Swaps in a nanobody directed at a NIPSNAP domain-containing protein

Target, a NIPSNAP domain-containing protein: MIHQLRIYEIFEHNKSAFHARFRDHAQRIMRKYGFEIVSMWEANSSQRTEFVYLLTWPDEVTKNAAWAKFMADEEWKEIKRVTSAEHGDLVGSIEDRVLVPTDYSPAFPGSS

Starting binder, a nanobody (VHH): EVQLVESGGGVVQPGGSLRLSCAASGFTFSRSPLYWYRQAAGIERELIASILPEGYAYYVDSVKGRFTISRDNSENTMYLQMNSLRAEDTGLYYCASEVSTGGGGPGEGKEYWGQGTLVTVSS

This is the structural model for those sequences.
């Protein structure tokens, strides 16, 4: 089991549009391809606003296959095109880290 | 400025092979997912293959087993090896990349497109 930490730069002037896109569309389409989101957060600093989410995967092969299918999804591509045309860029930089649990790491609350 | 330039298209008989190239510049190629699309006359452009930054490839069923996508991050070049070509493979082939404004990973970037290279499979 591995985790994938995603950190998006988002922007105060249009973050409501970002959240609407992620909440109403990205999550649903991600689930179609087997994505499992552990949790999602906003983080704010004097430097930038961030949207942070954590994915869980059985292994890296499963993660890579799911990402390839998600990025190829025509509905998702069209949603990105339309929302970008209407609101401008919703996401700036993206940081992406594959995480391997330490043997002393506690389980997430509510997991089996 | 993001640029994607396709080459290698041409005329080939059924059963033949072609290798397409896509030269890229103006973005962090090694961190960007890459795509091949094709457009036949009178229909919408369709995705046919994609490749993640780490090299994992995806193919639609109609080309799986016949086409191979690859990338060379040291030369900022993506390739499409097309084997066992059929008349239905005729079309304009575009390369594309998903590029975020901050140079991040896949998922939320904008798609940029080349001008296309024509492949004609004629009997």
């Amino acid at each position: 089991m591995i985790h994938q930490l995603r950190i998006y730069e988002i922007f105060e002037h249009n973050k409501s549009a970002f959240h609407a896109r992620f909440r109403d569309h990205a999550q649903r389409i991600m689930r179609k391809y087997g994505f499992e989101i552990v949790s999602m957060w906003e983080a704010n600093s004097s430097q930038r606003t961030e949207f942070v989410y954590l994915l869980t995967w059985p292994d890296e092969v499963t993660k890579n296959a799911a990402w390839a299918k998600f990025m190829a999804d025509e509905e998702w591509k069209e949603i990105k095109r339309v929302t970008s045309a209407e609101h401008g860029d919703l996401v700036g930089s993206i940081e992406d880290r594959v995480l391997v649990p330490t043997d002393y790491s506690p389980a997430f609350p509510g997991s089996s | 400025e993001v640029q994607l330039v396709e080459s290698g298209g041409g005329v080939v008989q059924p059963g033949g092979s072609l290798r397409l190239s896509c030269a890229a510049s103006g973005f962090t190629f090694s961190r960007s997912p890459l795509y091949w699309y094709r457009q036949a006359a009178g229909i919408e452009r369709e995705l046919i293959a994609s490749i993640l930054p780490e090299g994992y490839a995806y193919y639609v069923d109609s080309v799986k087993g016949r086409f191979t996508i690859s990338r060379d991050n040291s030369e900022n070049t993506m390739y499409l090896q097309m084997n066992s070509l059929r008349a239905e493979d005729t079309g304009l082939y575009y390369c594309a990349s998903e590029v975020s404004t901050g140079g991040g990973g896949p998922g939320e970037g904008k798609e940029y497109w080349g001008q296309g290279t024509l492949v004609t499979v004629s009997s």

In the starting model, the binder's CDR1 and CDR2 lay against a helical face of the target that included Asn64, Ala68 and Met71. CDR3 reached target Trp76, Lys77 and Lys80 and the strand residues Arg6, Tyr8 and Ile94, with binder Glu108 forming a salt bridge to target Arg21.

Nothing here was measured; every structure and every effect on binding is a prediction. Numbering is sequential along each chain and follows no antibody scheme. Each design was built on, and compared with, the best one so far, called the baseline.

Design 1. With Y56V+G107M applied, predicted binding to the target was reduced. Binder Tyr56 in CDR2 had rested on target Asn64, Ala65 and Ala68, while the backbone of Gly107 in CDR3 had hydrogen-bonded to target Trp76 and Lys80. The variant could not be placed reliably. Valine may have covered too little of the helix, or methionine may have crowded the loop.

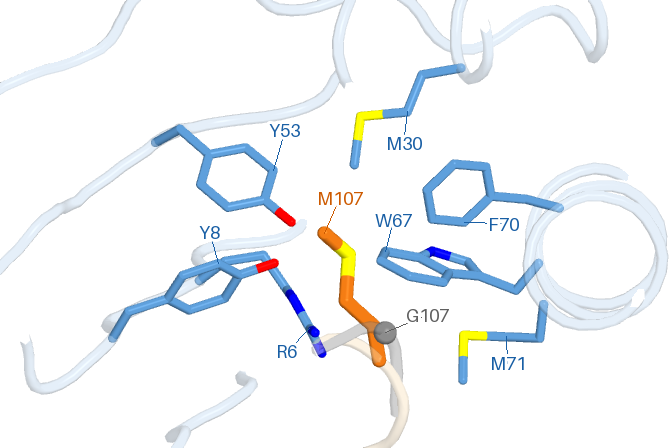
G107M near target Arg6, Trp67, Phe70 and Met71, with the old side chain in gray, the new one in orange and target residues in blue. Each close-up shows one of several predicted models, with close polar atoms joined by dashes; the text goes by what most predictions agree on, which may be fewer bonds.

Design 2. Once L52M+E54N was engineered into the binder, the target was expected to find it an essentially unchanged partner. In CDR2, Leu52 had leaned on target Asn64 and Met71, and Glu54 had formed a salt bridge with target Lys63. Neither replacement held a consistent contact, and binder Pro33 also left target Met71. The contacts did not explain why these losses cost so little. The baseline stayed.

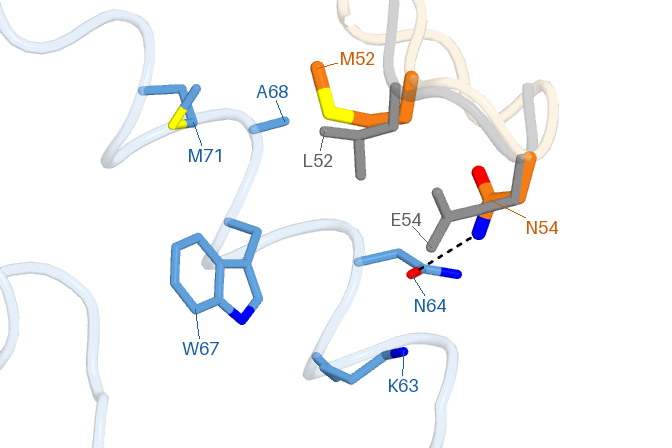
L52M+E54N beside target Lys63, Asn64, Trp67, Ala68 and Met71.

Design 3. Summed up in a word, the prediction for Y35L+S100I was neutral. Tyr35 in CDR1 had packed against target Met71, which the smaller leucine only grazed. Ser100 in CDR3 had brushed target Gly92 and Ile94, and isoleucine found no lasting partner there. Its added hydrophobic surface apparently went unused, and neither swap was kept.

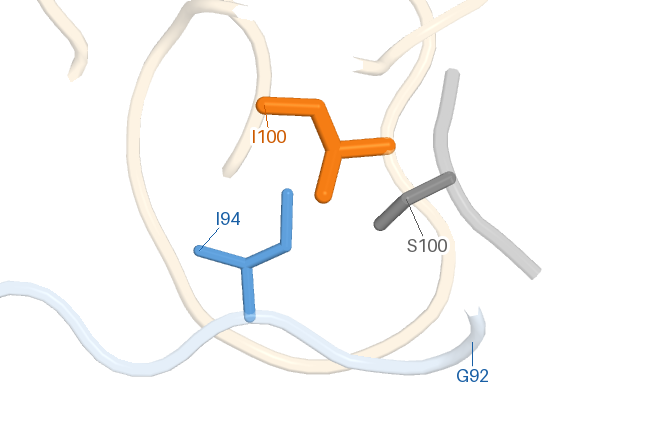
S100I with target Gly92 and Ile94.

Design 4. Introduced into the baseline, S50G+Y56R produced a loss in computed binding. Both positions were in CDR2, where Ser50 had just reached target Ala68 and Tyr56 had covered target Asn64, Ala65 and Ala68. No dependable pose emerged. A flexible, charged arginine seemed a poor substitute for a flat ring over two alanines, although glycine could also have loosened CDR2.

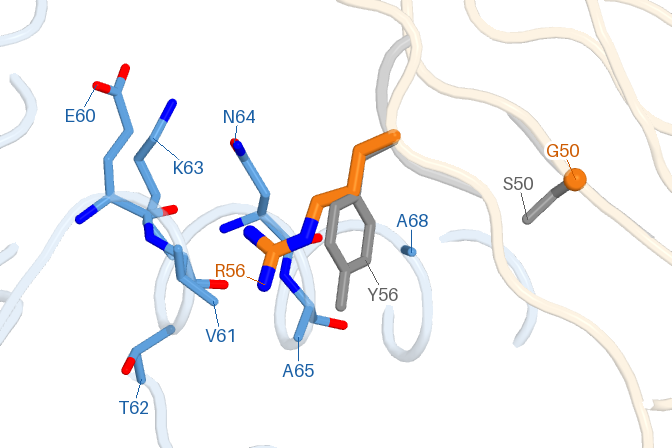
S50G+Y56R laid onto the earlier design's pose, near target Lys63, Asn64, Ala65 and Ala68.

Design 5. With G102V+G109N, modelled binding held about steady. In CDR3, position 102 traded faint contact with target Gly92 and Ser93 for equally faint contact with Ile94. Binder Asn109 skimmed target Lys80, as the glycine had, along with Val91 and Gly92. The loop seemed to accommodate these modest side chains without profiting, and the baseline was unchanged.

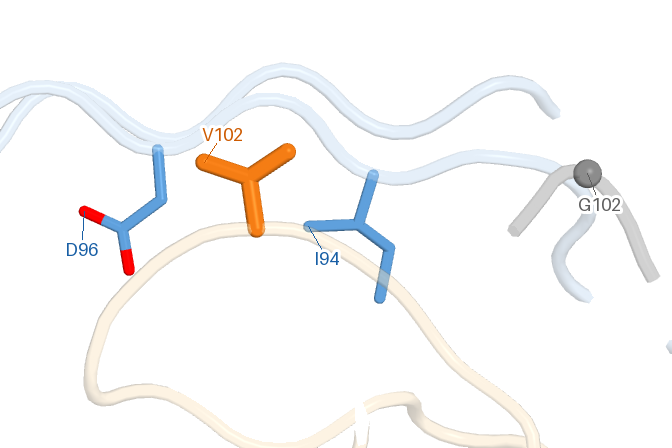
G102V near target Ile94 and Asp96, with the old binder laid onto the new pose.

Design 6. With G102L+G109E applied, binding was predicted to fall. The same two CDR3 glycines, previously in light contact with target Gly92, Ser93 and Lys80, now carried longer side chains, one of them charged. The complex could not be modelled with confidence, and either the bulk or the charge might have been responsible.

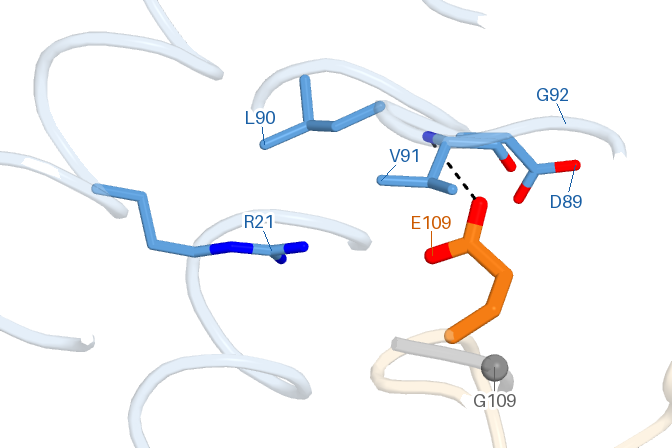
G109E among target Arg21, Asp89, Leu90, Val91 and Gly92.

Design 7. Given G109E alone, the binder was expected to be a looser partner for the target. Binder Gly109 had lain at the edge of target Lys80, but placing an acid near that lysine yielded no trustworthy pose. This swap was therefore enough to do harm without G102L. Since asparagine had been tolerated here in design 5, glutamate's length or charge seemed a likelier cause than a strict need for glycine.

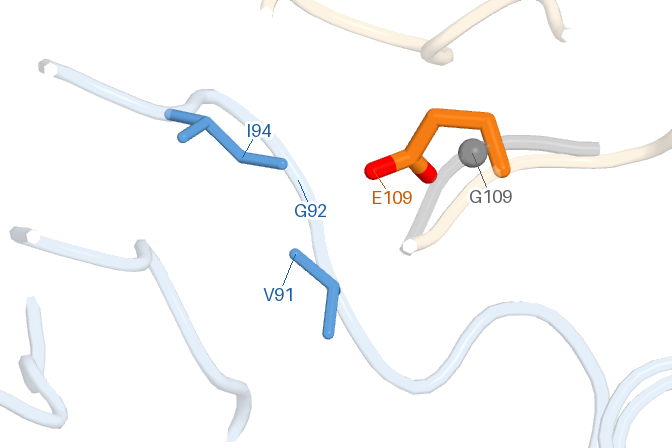
G109E with target Val91, Gly92 and Ile94.

Design 8. The one-word forecast for Y58E+E111D was better. Tyr58 in CDR2 had lain on target Ala68 and Ala72, whereas glutamate lightly touched Ala65, Ala68 and Lys69. In CDR3, Asp111 only grazed target Lys77 and Lys80, giving up the salt bridge that Glu111 had made to Lys77. Binder Tyr35 also lost its packing against target Met71. These thinner contacts did not account for the gain, though an acid near target Lys69 may have helped electrostatically. Both swaps entered the baseline.

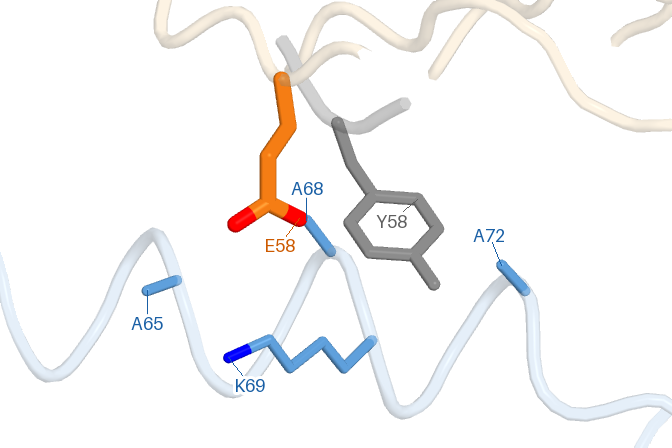
Y58E beside target Ala65, Ala68, Lys69 and Ala72.

Design 9. Introduced into the new baseline, L52Y+G102L produced a large loss in predicted binding. Binder Leu52 had been nestled among target Asn64, Ala68 and Met71, while binder Gly102 had scarcely met target Gly92 and Ser93. The variant had no reliable placement. A rigid ring at the more closely packed position 52 was a plausible cause, but this pair could not separate the two swaps.

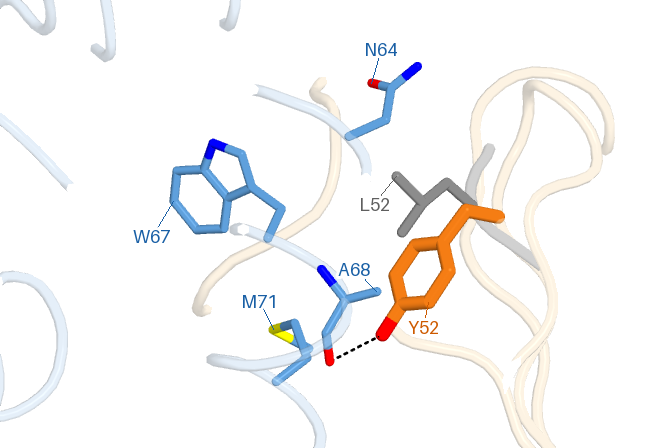
L52Y with target Asn64, Trp67, Ala68 and Met71.

Design 10. With T101N+G102I, computed binding weakened. Thr101 in CDR3 had packed against target Asp89 and hydrogen-bonded to it. Asparagine instead bonded to the backbone of target Gly92 and rested on Ser93, which binder Ile102 only brushed. Elsewhere, binder Leu47 gained contact with target Ala72, and binder Lys110 formed a salt bridge with target Asp89. The new contacts apparently failed to make up for the lost threonine, the lost flexibility of glycine, or both.

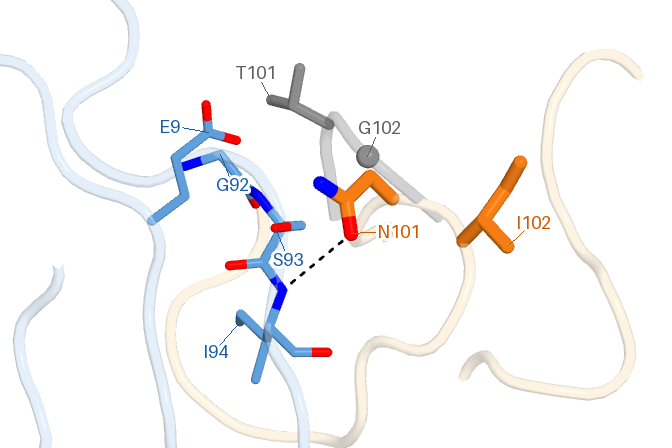
T101N+G102I near target Glu9, Gly92, Ser93 and Ile94, with the old binder laid onto the new pose.

Design 11. With D111W applied, expected affinity was reduced. Binder Asp111 had sat loosely beside target Lys77 and Lys80, and tryptophan packed against Lys77. The backbone of binder Gly107 gained a hydrogen bond to target Lys80, and binder Lys110 paired with target Asp89. The decline despite these additions suggested that a negative charge near the two lysines was worth more than a large aromatic surface.

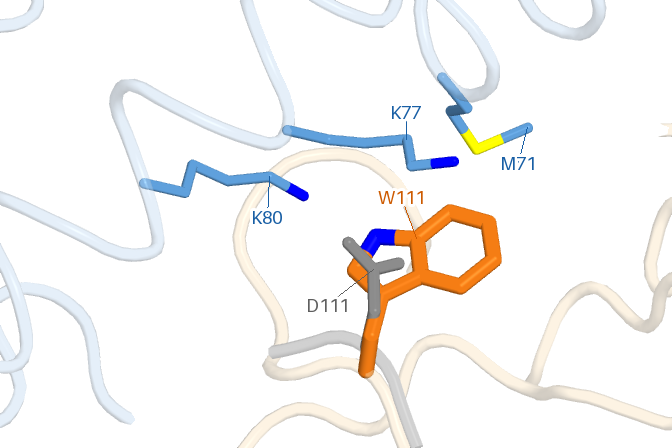
D111W beside target Met71, Lys77 and Lys80.

Design 12. Once E54N was engineered in, the target was predicted to find the binder a tighter partner. This CDR2 position exchanged a salt bridge with target Lys63 for a hydrogen bond to target Asn64. Exposed salt bridges often contribute little, and the shorter, neutral amide may have fitted the helix more closely. The same swap had brought no gain in design 2, perhaps because L52M offset it or because the baseline differed. E54N was carried forward.

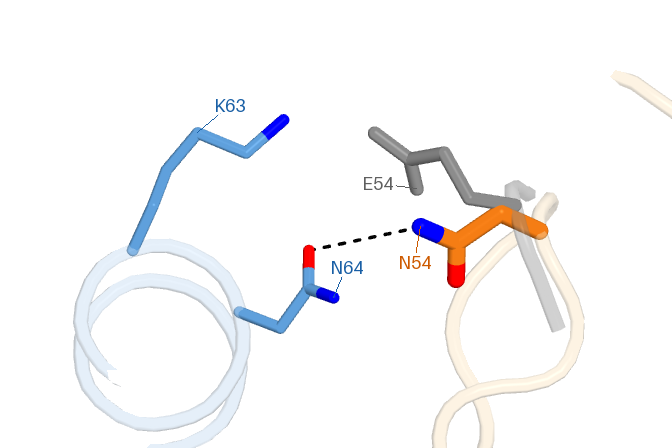
E54N with target Lys63 and Asn64.

Design 13. Put briefly, the computed verdict on E58F+D111E was far worse. Binder Glu58 had by now settled against target Ala68, and phenylalanine touched both Ala68 and Lys69. Binder Asp111 had acquired packing and a salt bridge with target Lys77, both of which glutamate retained. Binder Thr101 lost its packing against target Asp89. These small shifts hardly explained so large a drop, which may have come from the missing charge at 58, the longer side chain at 111, or both.

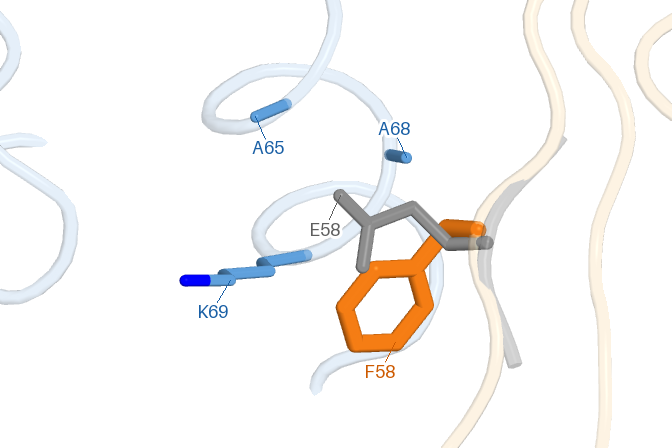
E58F beside target Ala65, Ala68 and Lys69.

Design 14. Added to the baseline, L52F+G107Y produced a steep loss in modelled binding. Binder Leu52 had fitted against target Asn64, Ala68 and Met71, and the backbone of binder Gly107 had hydrogen-bonded to target Trp76. With rings at both positions, no convincing pose remained. Either ring could have been too bulky, and glycine may also have allowed a backbone shape that other residues adopt poorly.

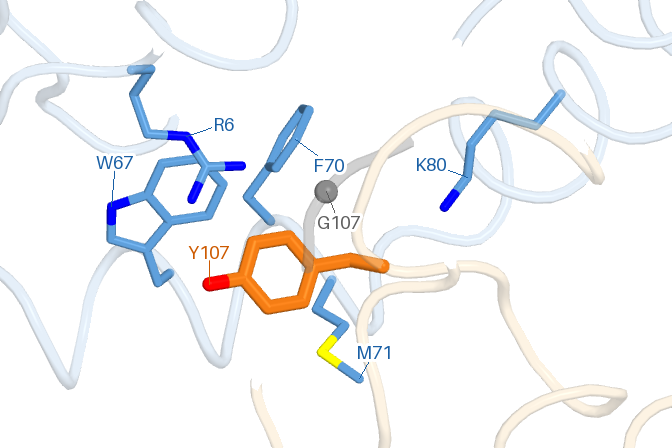
G107Y among target Arg6, Trp67, Phe70, Met71 and Lys80.

Design 15. With E58Y, predicted binding weakened. The restored tyrosine lay against target Ala68 and Lys69, where glutamate had packed only against Ala68. However, binder Leu52 lost target Ala68, and binder Gly105 lost its backbone hydrogen bond with target Ile94. This single reversal supported a contribution from Y58E in design 8. It also agreed with design 13 in suggesting that an acid suited this spot more than a ring.

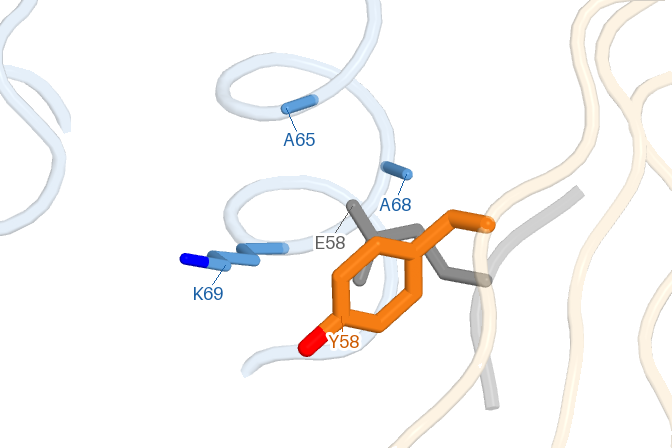
E58Y beside target Ala65, Ala68 and Lys69.

Design 16. With L52Y applied by itself, computed binding was sharply reduced. The packing of binder Leu52 against target Asn64, Ala68 and Met71 gave way to a complex with no well-defined pose. This swap alone was sufficient for a loss like that in design 9. The space against the helix probably could not take tyrosine's larger ring and polar tip.

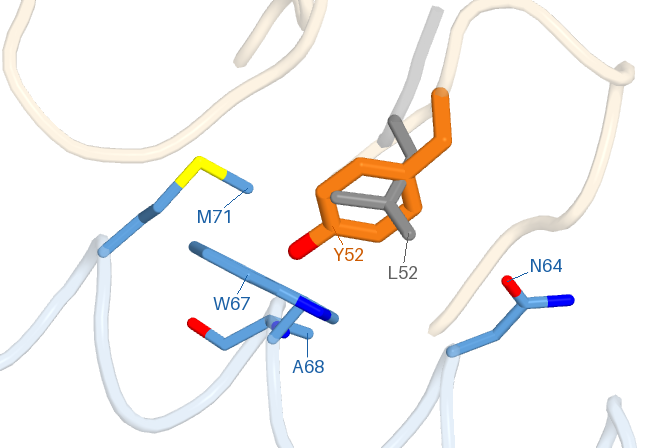
L52Y near target Asn64, Trp67, Ala68 and Met71.

Design 17. Given P33V+P106F, the binder was expected to be a far tighter partner. Val33 in CDR1 kept proline's contact with target Met71. Phe106 in CDR3 preserved the backbone hydrogen bond to target Arg6 and the contact with Met71, and also reached Trp67. Binder Tyr35 gained packing against target Met71 and Lys77 and a hydrogen bond to the Met71 backbone. Meanwhile, binder Tyr37 lost its hydrogen bond to target Lys77, and binder Glu98 its salt bridge to target Lys80. Fuller burial of the hydrophobic patch plausibly outweighed those losses, though neither swap was tested alone. Both joined the baseline.

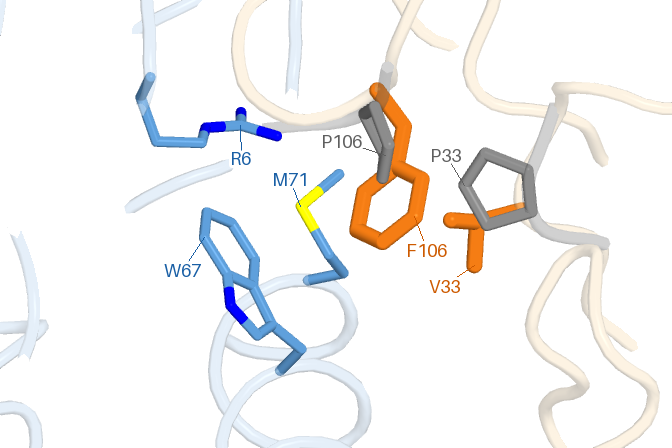
P33V+P106F with target Arg6, Trp67 and Met71.

Design 18. In short, the prediction for L52S+D111W was much worse. Binder Leu52 had been lying against target Asn64, Trp67 and Ala68, and binder Asp111 had held a salt bridge to target Lys77. The variant could not be positioned with any certainty. Serine presumably left the helix poorly covered, while tryptophan repeated a swap already unfavorable in design 11. Neither was kept.

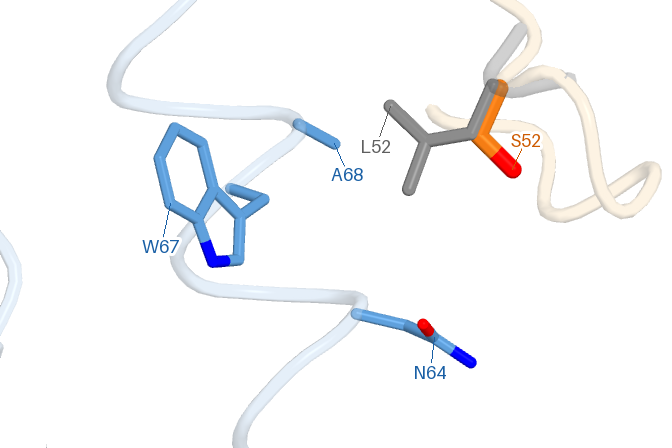
L52S laid onto the earlier design's pose, near target Asn64, Trp67 and Ala68.

The best overall was design 17, which carried P33V+E54N+Y58E+P106F+E111D relative to the start. Its interface was modelled with confidence, and its predicted binding was far better than that of the starting nanobody.

Final sequence: EVQLVESGGGVVQPGGSLRLSCAASGFTFSRSVLYWYRQAAGIERELIASILPNGYAEYVDSVKGRFTISRDNSENTMYLQMNSLRAEDTGLYYCASEVSTGGGGFGEGKDYWGQGTLVTVSS

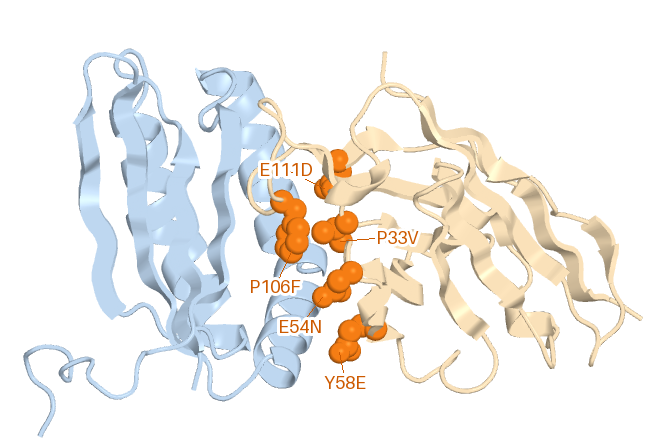
The whole final complex, with the target in pale blue, the binder in pale orange and the side chains that differ from the start as orange spheres.

Against this target, the predictions favored hydrophobic cover for the helical patch of Trp67, Ala68 and Met71. The binder supplied it through Val33, Tyr35, Leu52 and Phe106, with Tyr56 lying over target Asn64, Ala65 and Ala68. Around that core, they favored polar side chains: a neutral amide at binder position 54 to bond with target Asn64, an acid at 58 near target Lys69, and an acid at 111 to pair with target Lys77.

In the favored model, much of CDR3 engaged through its backbone. Binder Gly102 hydrogen-bonded with target Gly92, binder Gly103 and Gly105 with target Ile94, and binder Gly107 and Gly109 with target Trp76 and Lys80, respectively. Binder Thr101 rested on target Asp89. Binder Glu108, which was never varied, lay among target Tyr8, Trp76, Val91 and Ile94 and kept its salt bridge to Arg21.

The predictions argued most directly against tyrosine at binder positions 52 and 58, glutamate at 109 and tryptophan at 111. On the evidence of paired swaps only, they also discouraged phenylalanine or serine at 52, replacing Tyr56, and bulky residues at 107. Overall, they favored a closely fitted hydrophobic center, acids beside target Lys69 and Lys77, and a CDR3 slim enough for its backbone to reach the target.